# Side-chain changes in a minibinder against a Glycoside Hydrolase Family 24 protein

The target is a Glycoside Hydrolase Family 24 protein from Mucoromycota.

Target sequence: MRRAQHVNNEGLALIERFEGFRPNFYKDPVGIKTIGYGHACHVNDCSNIRPPISHAEGEALLKKDLARFEKCVESLTRTKLNTNQFSALCSFTLNLGCGAYQESTLRRKLNAGDTKGASLEFRKWVYGGGKILPGLVRRRKAERDLFCKSGGC

Starting binder sequence: MTEEEEDKLYMMQQELHQKIRRNERLIFVLEEEAKDPRKREIAERKIRQLRRSIAILEVLIKFVFPKL

The predicted pose of the binder on its target:
């Protein structure tokens, strides 16, 4: 029986570090009402949220948001992933979107059994607004470090 | 291909992925709006438009730009 994978605690901490925490509602860059660790609200979904929220409430929202990206990584990855690799890929995919992972050379190399080569692909995903963003450079490095933590790089 | 040309290609391809991600976030919000019968028709029309835009952007990524 296959067990559904979930992002581990180190992966959650990584995502929380880079998404940051906001206890009150704010608007993201596209104008979407947002709270916690980047939780994008639906009109009905956030109607029961009473700010300020705690870090624990924010993390619960993040875990709910991660389910789609966990499914994305599971469905698109044909090799067995240790929990650190899985969590790093979920952080990558949460940040960049499922389509980016789907079309990436990272995924192709990983599915071909080239785990070291896949690990070298994180560093390429550092552009935003027409330039290299130092925050993305730091995030990709942290994601690669997690991906490689249990070896295979 | 030169390093400068490769960097510009990565930047352009990543901008297309960012547009797709933005549209996916908007679809996520609109899917919840579509649960309200009063908003459903307008929300579903906007979702179809965003999905069509995503499909076009995906073709550009796969067909026009080399793999990232």
């Amino acid at each position: 029986m296959r067990r559904a994978q979930h992002v581990n605690n180190e992966g959650l901490a990584l995502i929380e570090r880079f998404e940051g925490f906001r206890p009150n509602f704010y608007k993201d860059p596209v104008g979407i009402k947002t709270i916690g660790y980047g939780h994008a609200c639906h009109v009905n979904d956030c109607s029961n949220i009473r700010p300020p929220i705690s870090h624990a409430e924010g993390e619960a929202l993040l875990k709910k948001d991660l389910a789609r990206f966990e499914k994305c990584v599971e469905s698109l990855t044909r090799t067995k992933l240790n929990t650190n690799q899985f969590s790093a890929l979920c952080s990558f995919t949460l940040n960049l979107g499922c389509g980016a992972y789907q079309e990436s050379t990272l995924r192709r190399k990983l599915n071909a059994g080239d785990t070291k080569g896949a690990s070298l692909e994180f560093r390429k995903w550092v552009y935003g607004g027409g330039k290299i963003l130092p925050g993305l450079v730091r995030r990709r490095k942290a994601e690669r470090d997690l991906f490689c933590k249990s070896g295979g790089c | 291909m030169t390093e400068e040309e490769e960097d510009k290609l990565y930047m352009m391809q990543q901008e297309l992925h960012q547009k797709i991600r933005r549209n996916e976030r908007l679809i996520f919000v609109l899917e919840e709006e579509a649960k309200d019968p009063r908003k459903r028709e307008i929300a579903e029309r906007k979702i179809r438009q965003l999905r069509r835009s995503i499909a076009i952007l995906e073709v550009l990524i796969k067909f026009v730009f080399p793999k990232l």

All structures and binding outcomes here are computational predictions rather than measurements.

## Step 1: F28Y

F28, on the binder's first helix, rests against target H42 and R68. The F28Y variant brings no predicted gain or loss. Tyrosine adds a hydrogen bond to H42 but gives up R68, plausibly an even trade. The starting design remains the parent sequence, which only an improvement replaces.

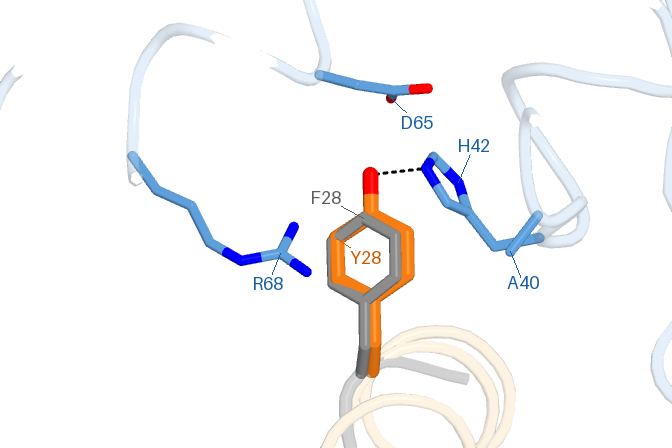
F28Y near target A40, H42, D65 and R68, with the old side chain gray, the new one orange and target residues blue. Dashes in these pictures mark polar contacts in a single prediction; the discussion ignores those that don't recur across predictions.

## Step 2: H17N+E32T

Binder H17 lies against target A100 and W125, and binder E32 against target H42. The H17N+E32T mutation severely compromises predicted affinity. No reliable pose emerges. Losing the histidine ring beside W125 may matter, but the two changes cannot be separated.

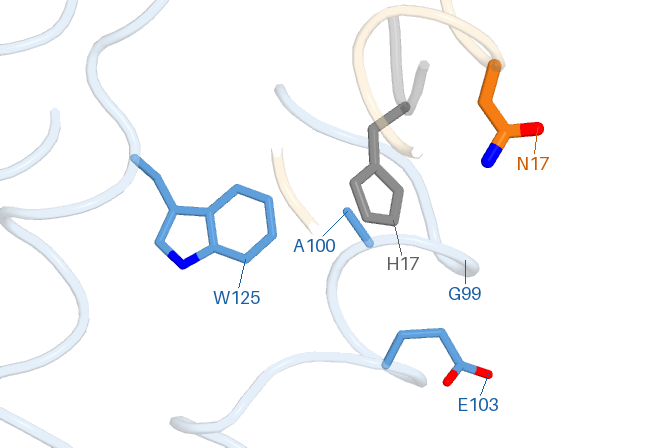
H17N near target G99, A100, E103 and W125.

## Step 3: M11L

Binder M11 contacts target Y127 and G130. Against the parent sequence, the M11L variant is predicted to bind more weakly. Its placement is uncertain, but the shorter, branched leucine may fit this surface less well than a flexible chain.

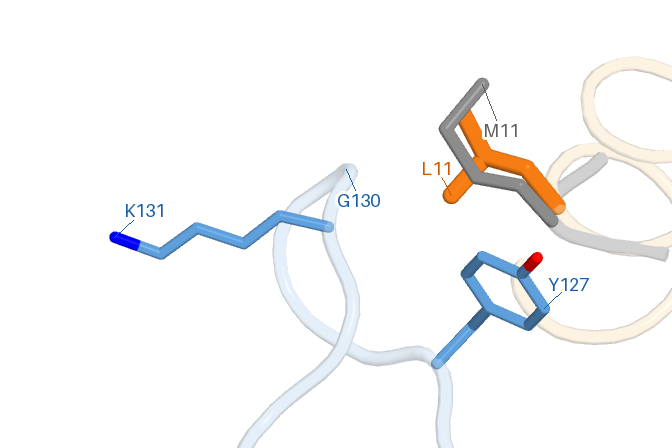
M11L beside target Y127, G130 and K131.

## Step 4: Q14L+F28H

Binder Q14 hydrogen-bonds to the backbone of target K124, V126 and Y127 and lies against W125 and Y127; binder F28 meets target H42 and R68. With Q14L+F28H in place, predicted binding falls sharply. The complex cannot be modelled reliably. Leucine's inability to form side-chain hydrogen bonds is a likely cause, although F28H may contribute.

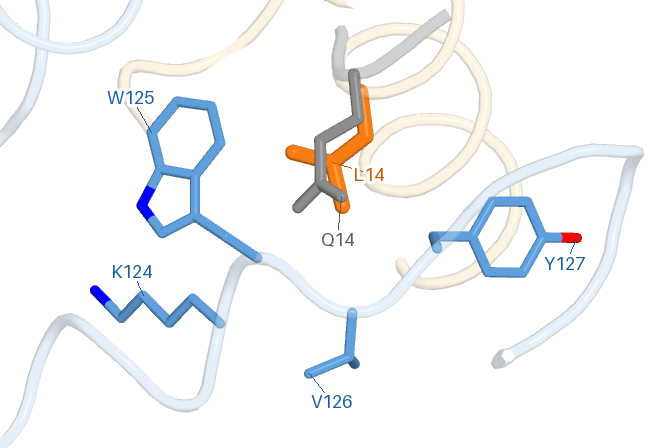
Q14L beside target K124, W125, V126 and Y127.

## Step 5: R25Q+V29T

Binder R25 forms a salt bridge with target D28, and binder V29 touches target I32. The R25Q+V29T variant is predicted to be neither better nor worse. T29 only grazes I32, but Q25 now leans on it, and binder E32 reaches target V43. The salt bridge seems dispensable, or else the new packing offsets its loss.

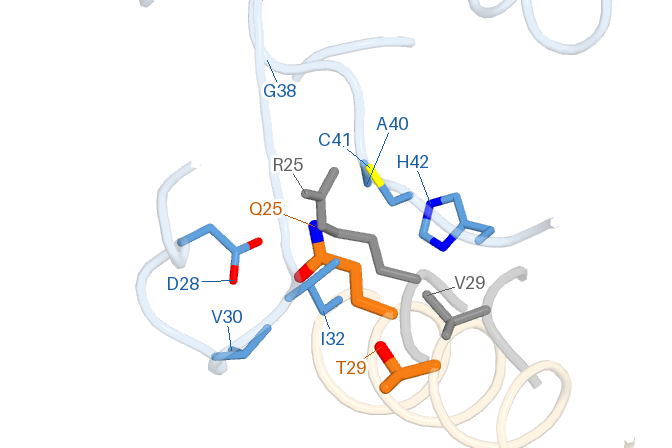
R25Q+V29T near target D28, V30, I32 and H42.

## Step 6: F28L+K35V

Binder F28 sits against target H42 and R68, while K35, farther along the same helix, has no stable partner. The F28L+K35V mutation greatly boosts predicted affinity, and this variant becomes the parent sequence.

L28 contacts target I32 and H42, and V35 meets target V43. Binder R25 gains packing against target V30 and I32, and binder Y10 bonds to target K124, while binder L68 loses its backbone pairing with target T105 and its contact with W125. Better hydrophobic packing probably explains the gain, though neither change can be credited alone.

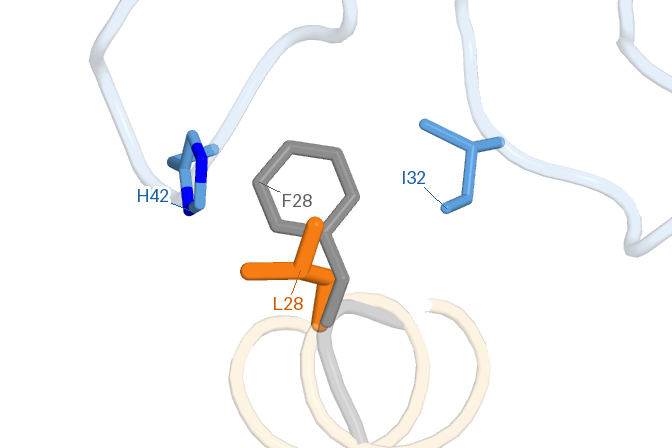
F28L near target I32 and H42, with the old binder laid onto the new pose.

## Step 7: R22Y+E32Q

Binder R22 brushes target V30, and binder E32 rests on target V43. Compared with the parent sequence, the R22Y+E32Q variant is expected to bind about equally and is not retained. Y22 settles against V30, and Q32 keeps V43 while bonding to the target's C41 backbone. Binder R25 loses V30, perhaps cancelling these additions.

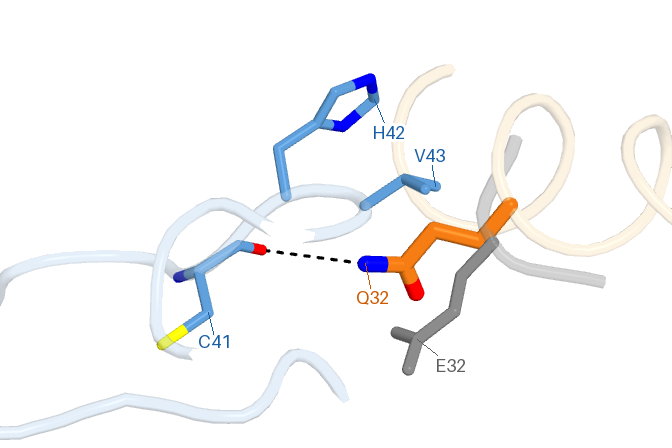
E32Q beside target C41, H42 and V43.

## Step 8: M11R

Binder M11 still lies against target Y127 and G130. With M11R in place, predicted binding rises, and the change joins the parent sequence.

Arginine keeps both contacts, suggesting that its long, unbranched stem substitutes for methionine as leucine could not. Binder Y10 switches its hydrogen bond from target K124 to E121, and binder Q13 gains a bond to the target's E103 backbone and contact with W125. The benefit may come from these neighbouring adjustments.

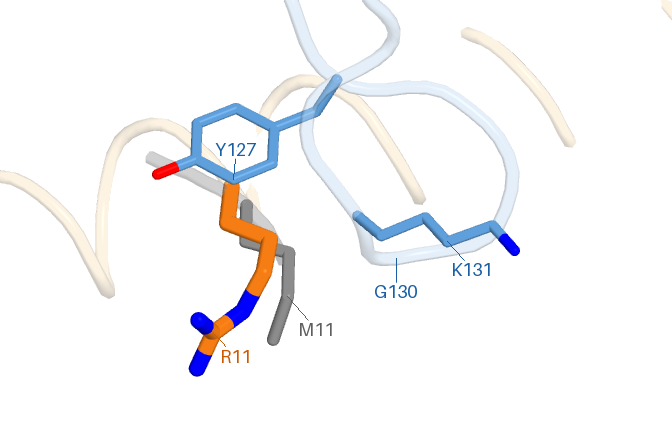
M11R beside target Y127, G130 and K131.

## Step 9: Q14N+L28Y

Binder Q14 holds the target backbone at K124, V126 and Y127, and binder L28 touches target I32 and H42. The Q14N+L28Y variant is dropped, with far worse predicted binding. N14 misses K124, while Y28 trades I32 for target A40 and bonds to H42. Binder R21 also approaches the like-charged target R68. Asparagine's shorter reach is one possible cause.

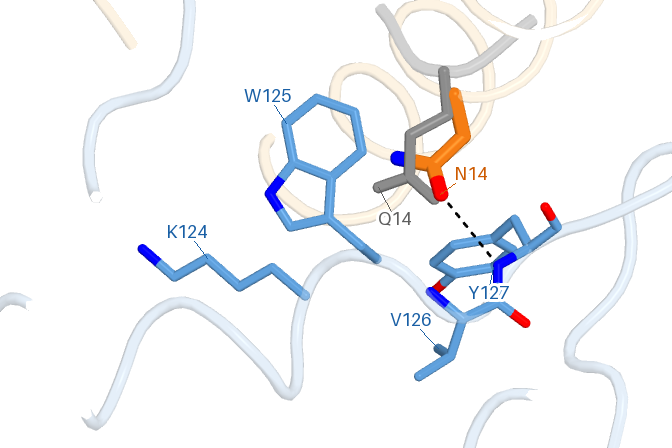
Q14N, made alongside L28Y, near target K124 through Y127.

## Step 10: Q14N+L28A

The same change at backbone-bonding Q14 now accompanies truncation of L28, the binder residue against target I32 and H42. The Q14N+L28A mutation strongly reduces computed affinity. N14 again misses target K124, and A28 scarcely reaches H42. Two similar losses cast suspicion on the shared change.

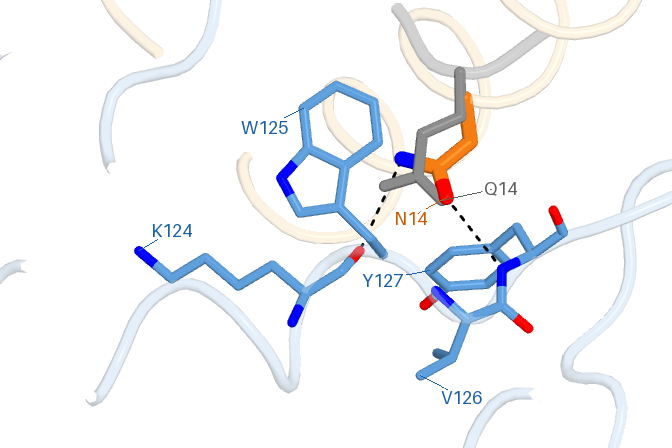
Q14N, made alongside L28A, near target K124 through Y127.

## Step 11: L28Y

Binder L28, against target I32 and H42, now changes alone. The L28Y variant and the parent sequence are predicted to bind about the same, so leucine stays. Tyrosine preserves both contacts, and binder E31 gains packing against H42. This tolerance points to Q14N as the liability in step 9.

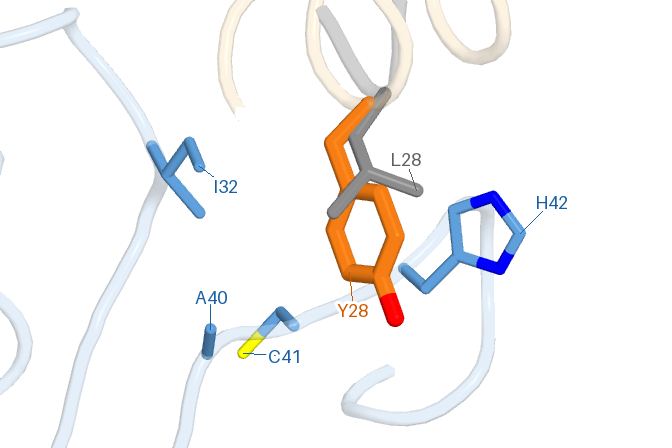
L28Y near target I32, A40, C41 and H42.

## Step 12: D7L+K67E

Binder D7 skims target Y127, and K67, in the binder's terminal loop, forms a salt bridge with target E103. With D7L+K67E in place, modelled binding falls. L7 remains marginal, while E67 has no lasting contact. Charge reversal near E103 is the likelier cause, although it is not tested alone.

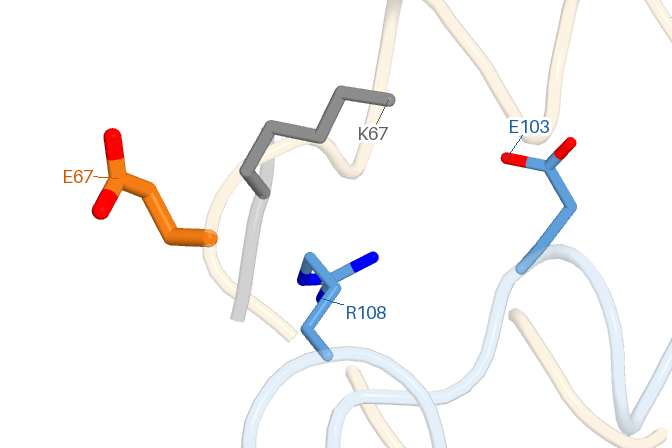
K67E near target E103 and R108.

## Step 13: Q14N

Binder Q14, bonded to the backbone of target K124, V126 and Y127, is shortened by one methylene. The Q14N variant is discarded, as it is predicted to bind far worse. N14 still lies against target W125 and Y127 but bonds only to Y127, and binder Q13 and K67 lose their bonds to target E103. This change alone suffices for a large loss, apparently because the amide needs glutamine's reach.

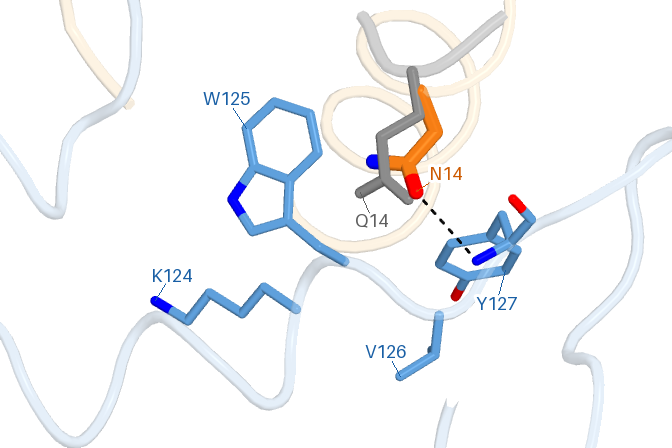
Q14N beside target K124, W125, V126 and Y127.

## Step 14: Q14R

Binder Q14, with the same backbone partners, now becomes a longer, charged residue. The Q14R mutation severely lowers predicted affinity. No dependable pose is found; the guanidinium group is probably too bulky and, unlike an amide, cannot accept hydrogen bonds.

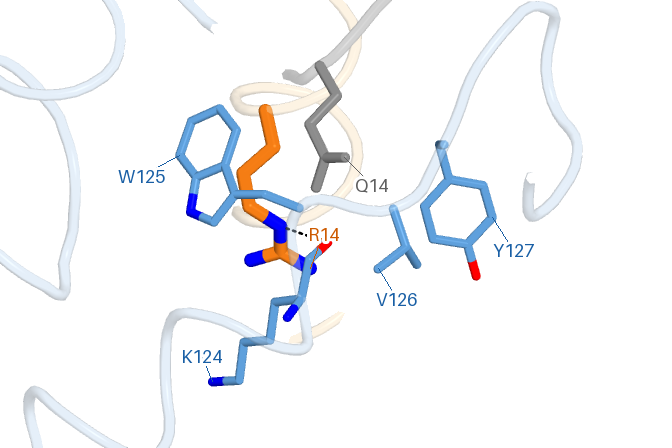
Q14R beside target K124, W125, V126 and Y127.

## Step 15: L68Y

L68, the binder's last residue, lightly touches target T105 and R108. Relative to the parent sequence, the L68Y variant is predicted to bind much more weakly. Y68 only grazes those residues and target K124, which does not explain so large a loss. The effect may be indirect, since binder Q13 disengages from target E103 and W125.

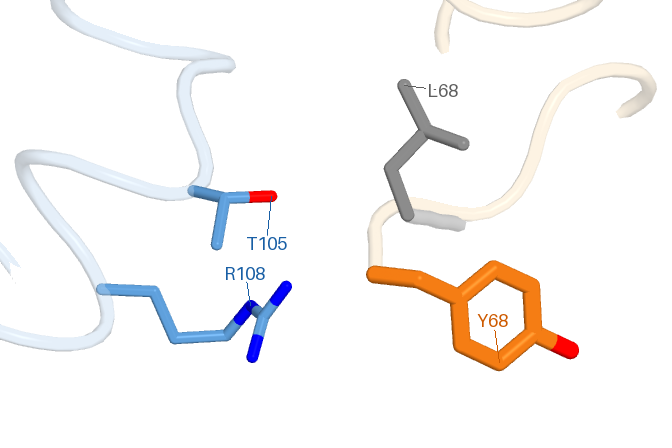
L68Y near target T105 and R108.

## Step 16: Y10M+V35W

Binder Y10 bonds to target E121 and rests on K124, while binder V35 now only brushes target V43. With Y10M+V35W in place, predicted binding drops steeply. M10 contacts target K124 and W125 but loses the E121 bond, and W35 lies against V43. Binder Q13 and R21 also lose bonds to the target backbone. Either the missing hydroxyl or tryptophan's bulk could unsettle the helix.

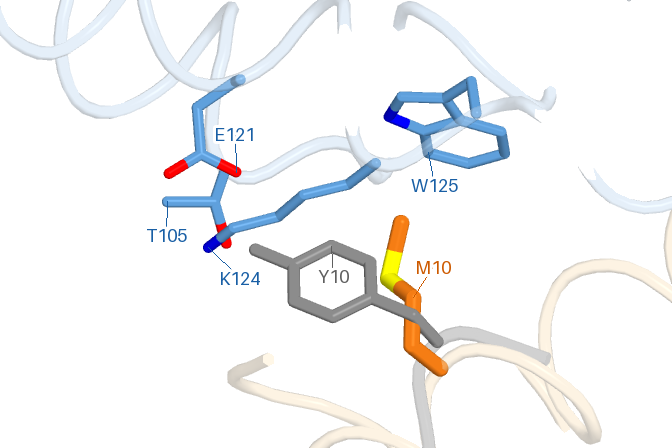
Y10M near target T105, E121, K124 and W125.

## Step 17: H17I+Q18I

Binder H17 contacts target A100, E103 and W125, and binder Q18 bonds to the target's Y127 backbone. The H17I+Q18I variant is set aside, with much poorer predicted binding. It cannot be placed with confidence. Isoleucine offers neither a flat ring nor a hydrogen-bonding side chain, so either change could be responsible.

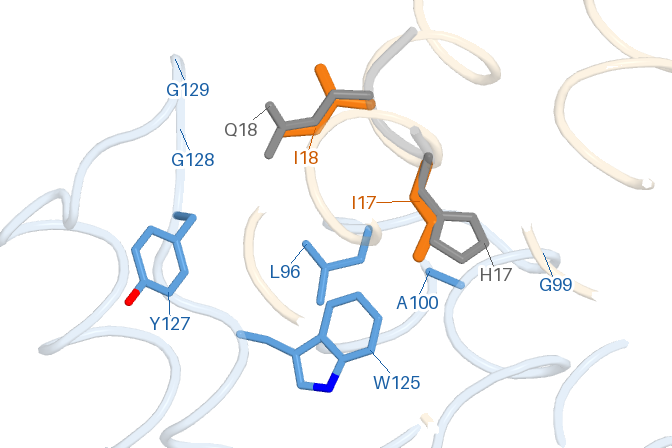
H17I+Q18I laid onto the earlier design's pose, near target A100, W125, Y127 and G128.

## What the predictions favor

The best design carries F28L+K35V+M11R. Its interface is modelled with confidence, and it is predicted to bind far better than the start.

Final binder sequence: MTEEEEDKLYRMQQELHQKIRRNERLILVLEEEAVDPRKREIAERKIRQLRRSIAILEVLIKFVFPKL

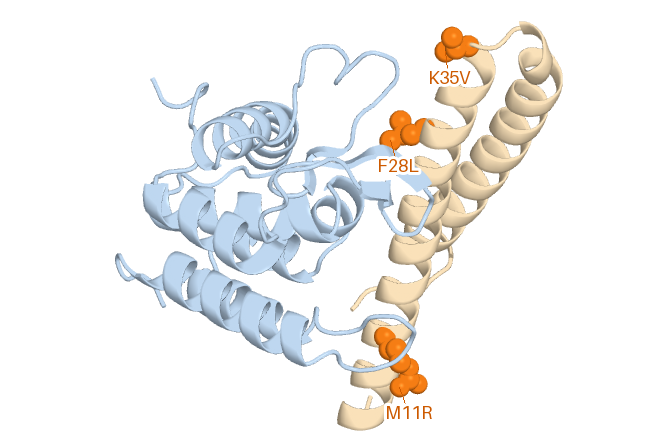
The final complex, with the target pale blue, the binder pale orange and the changed side chains R11, L28 and V35 as orange spheres.

The predictions favor a helix anchored to the target backbone from K124 to Y127. Glutamine at binder position 14 is the clearest requirement, and position 11 prefers a long, flexible chain, with arginine the best tried. Binder Y10, H17 and Q18 appear worth preserving for their rings and hydrogen bonds, as does the positive K67 near target E103, although each is changed only in a pair. Binder Q13 and R21 add bonds to the target backbone that often vanish in poorer variants.

Near target I32, H42 and V43, the favored binder pair is the nonpolar L28 and V35, with tyrosine tolerated at 28. The paired changes at binder positions 22 and 32, or 25 and 29, make little difference. The predictions argue against asparagine or arginine at 14, leucine at 11 and tyrosine at 68, and more tentatively against an acid at 67 or hydrophobic replacements for the hydrogen-bonding residues.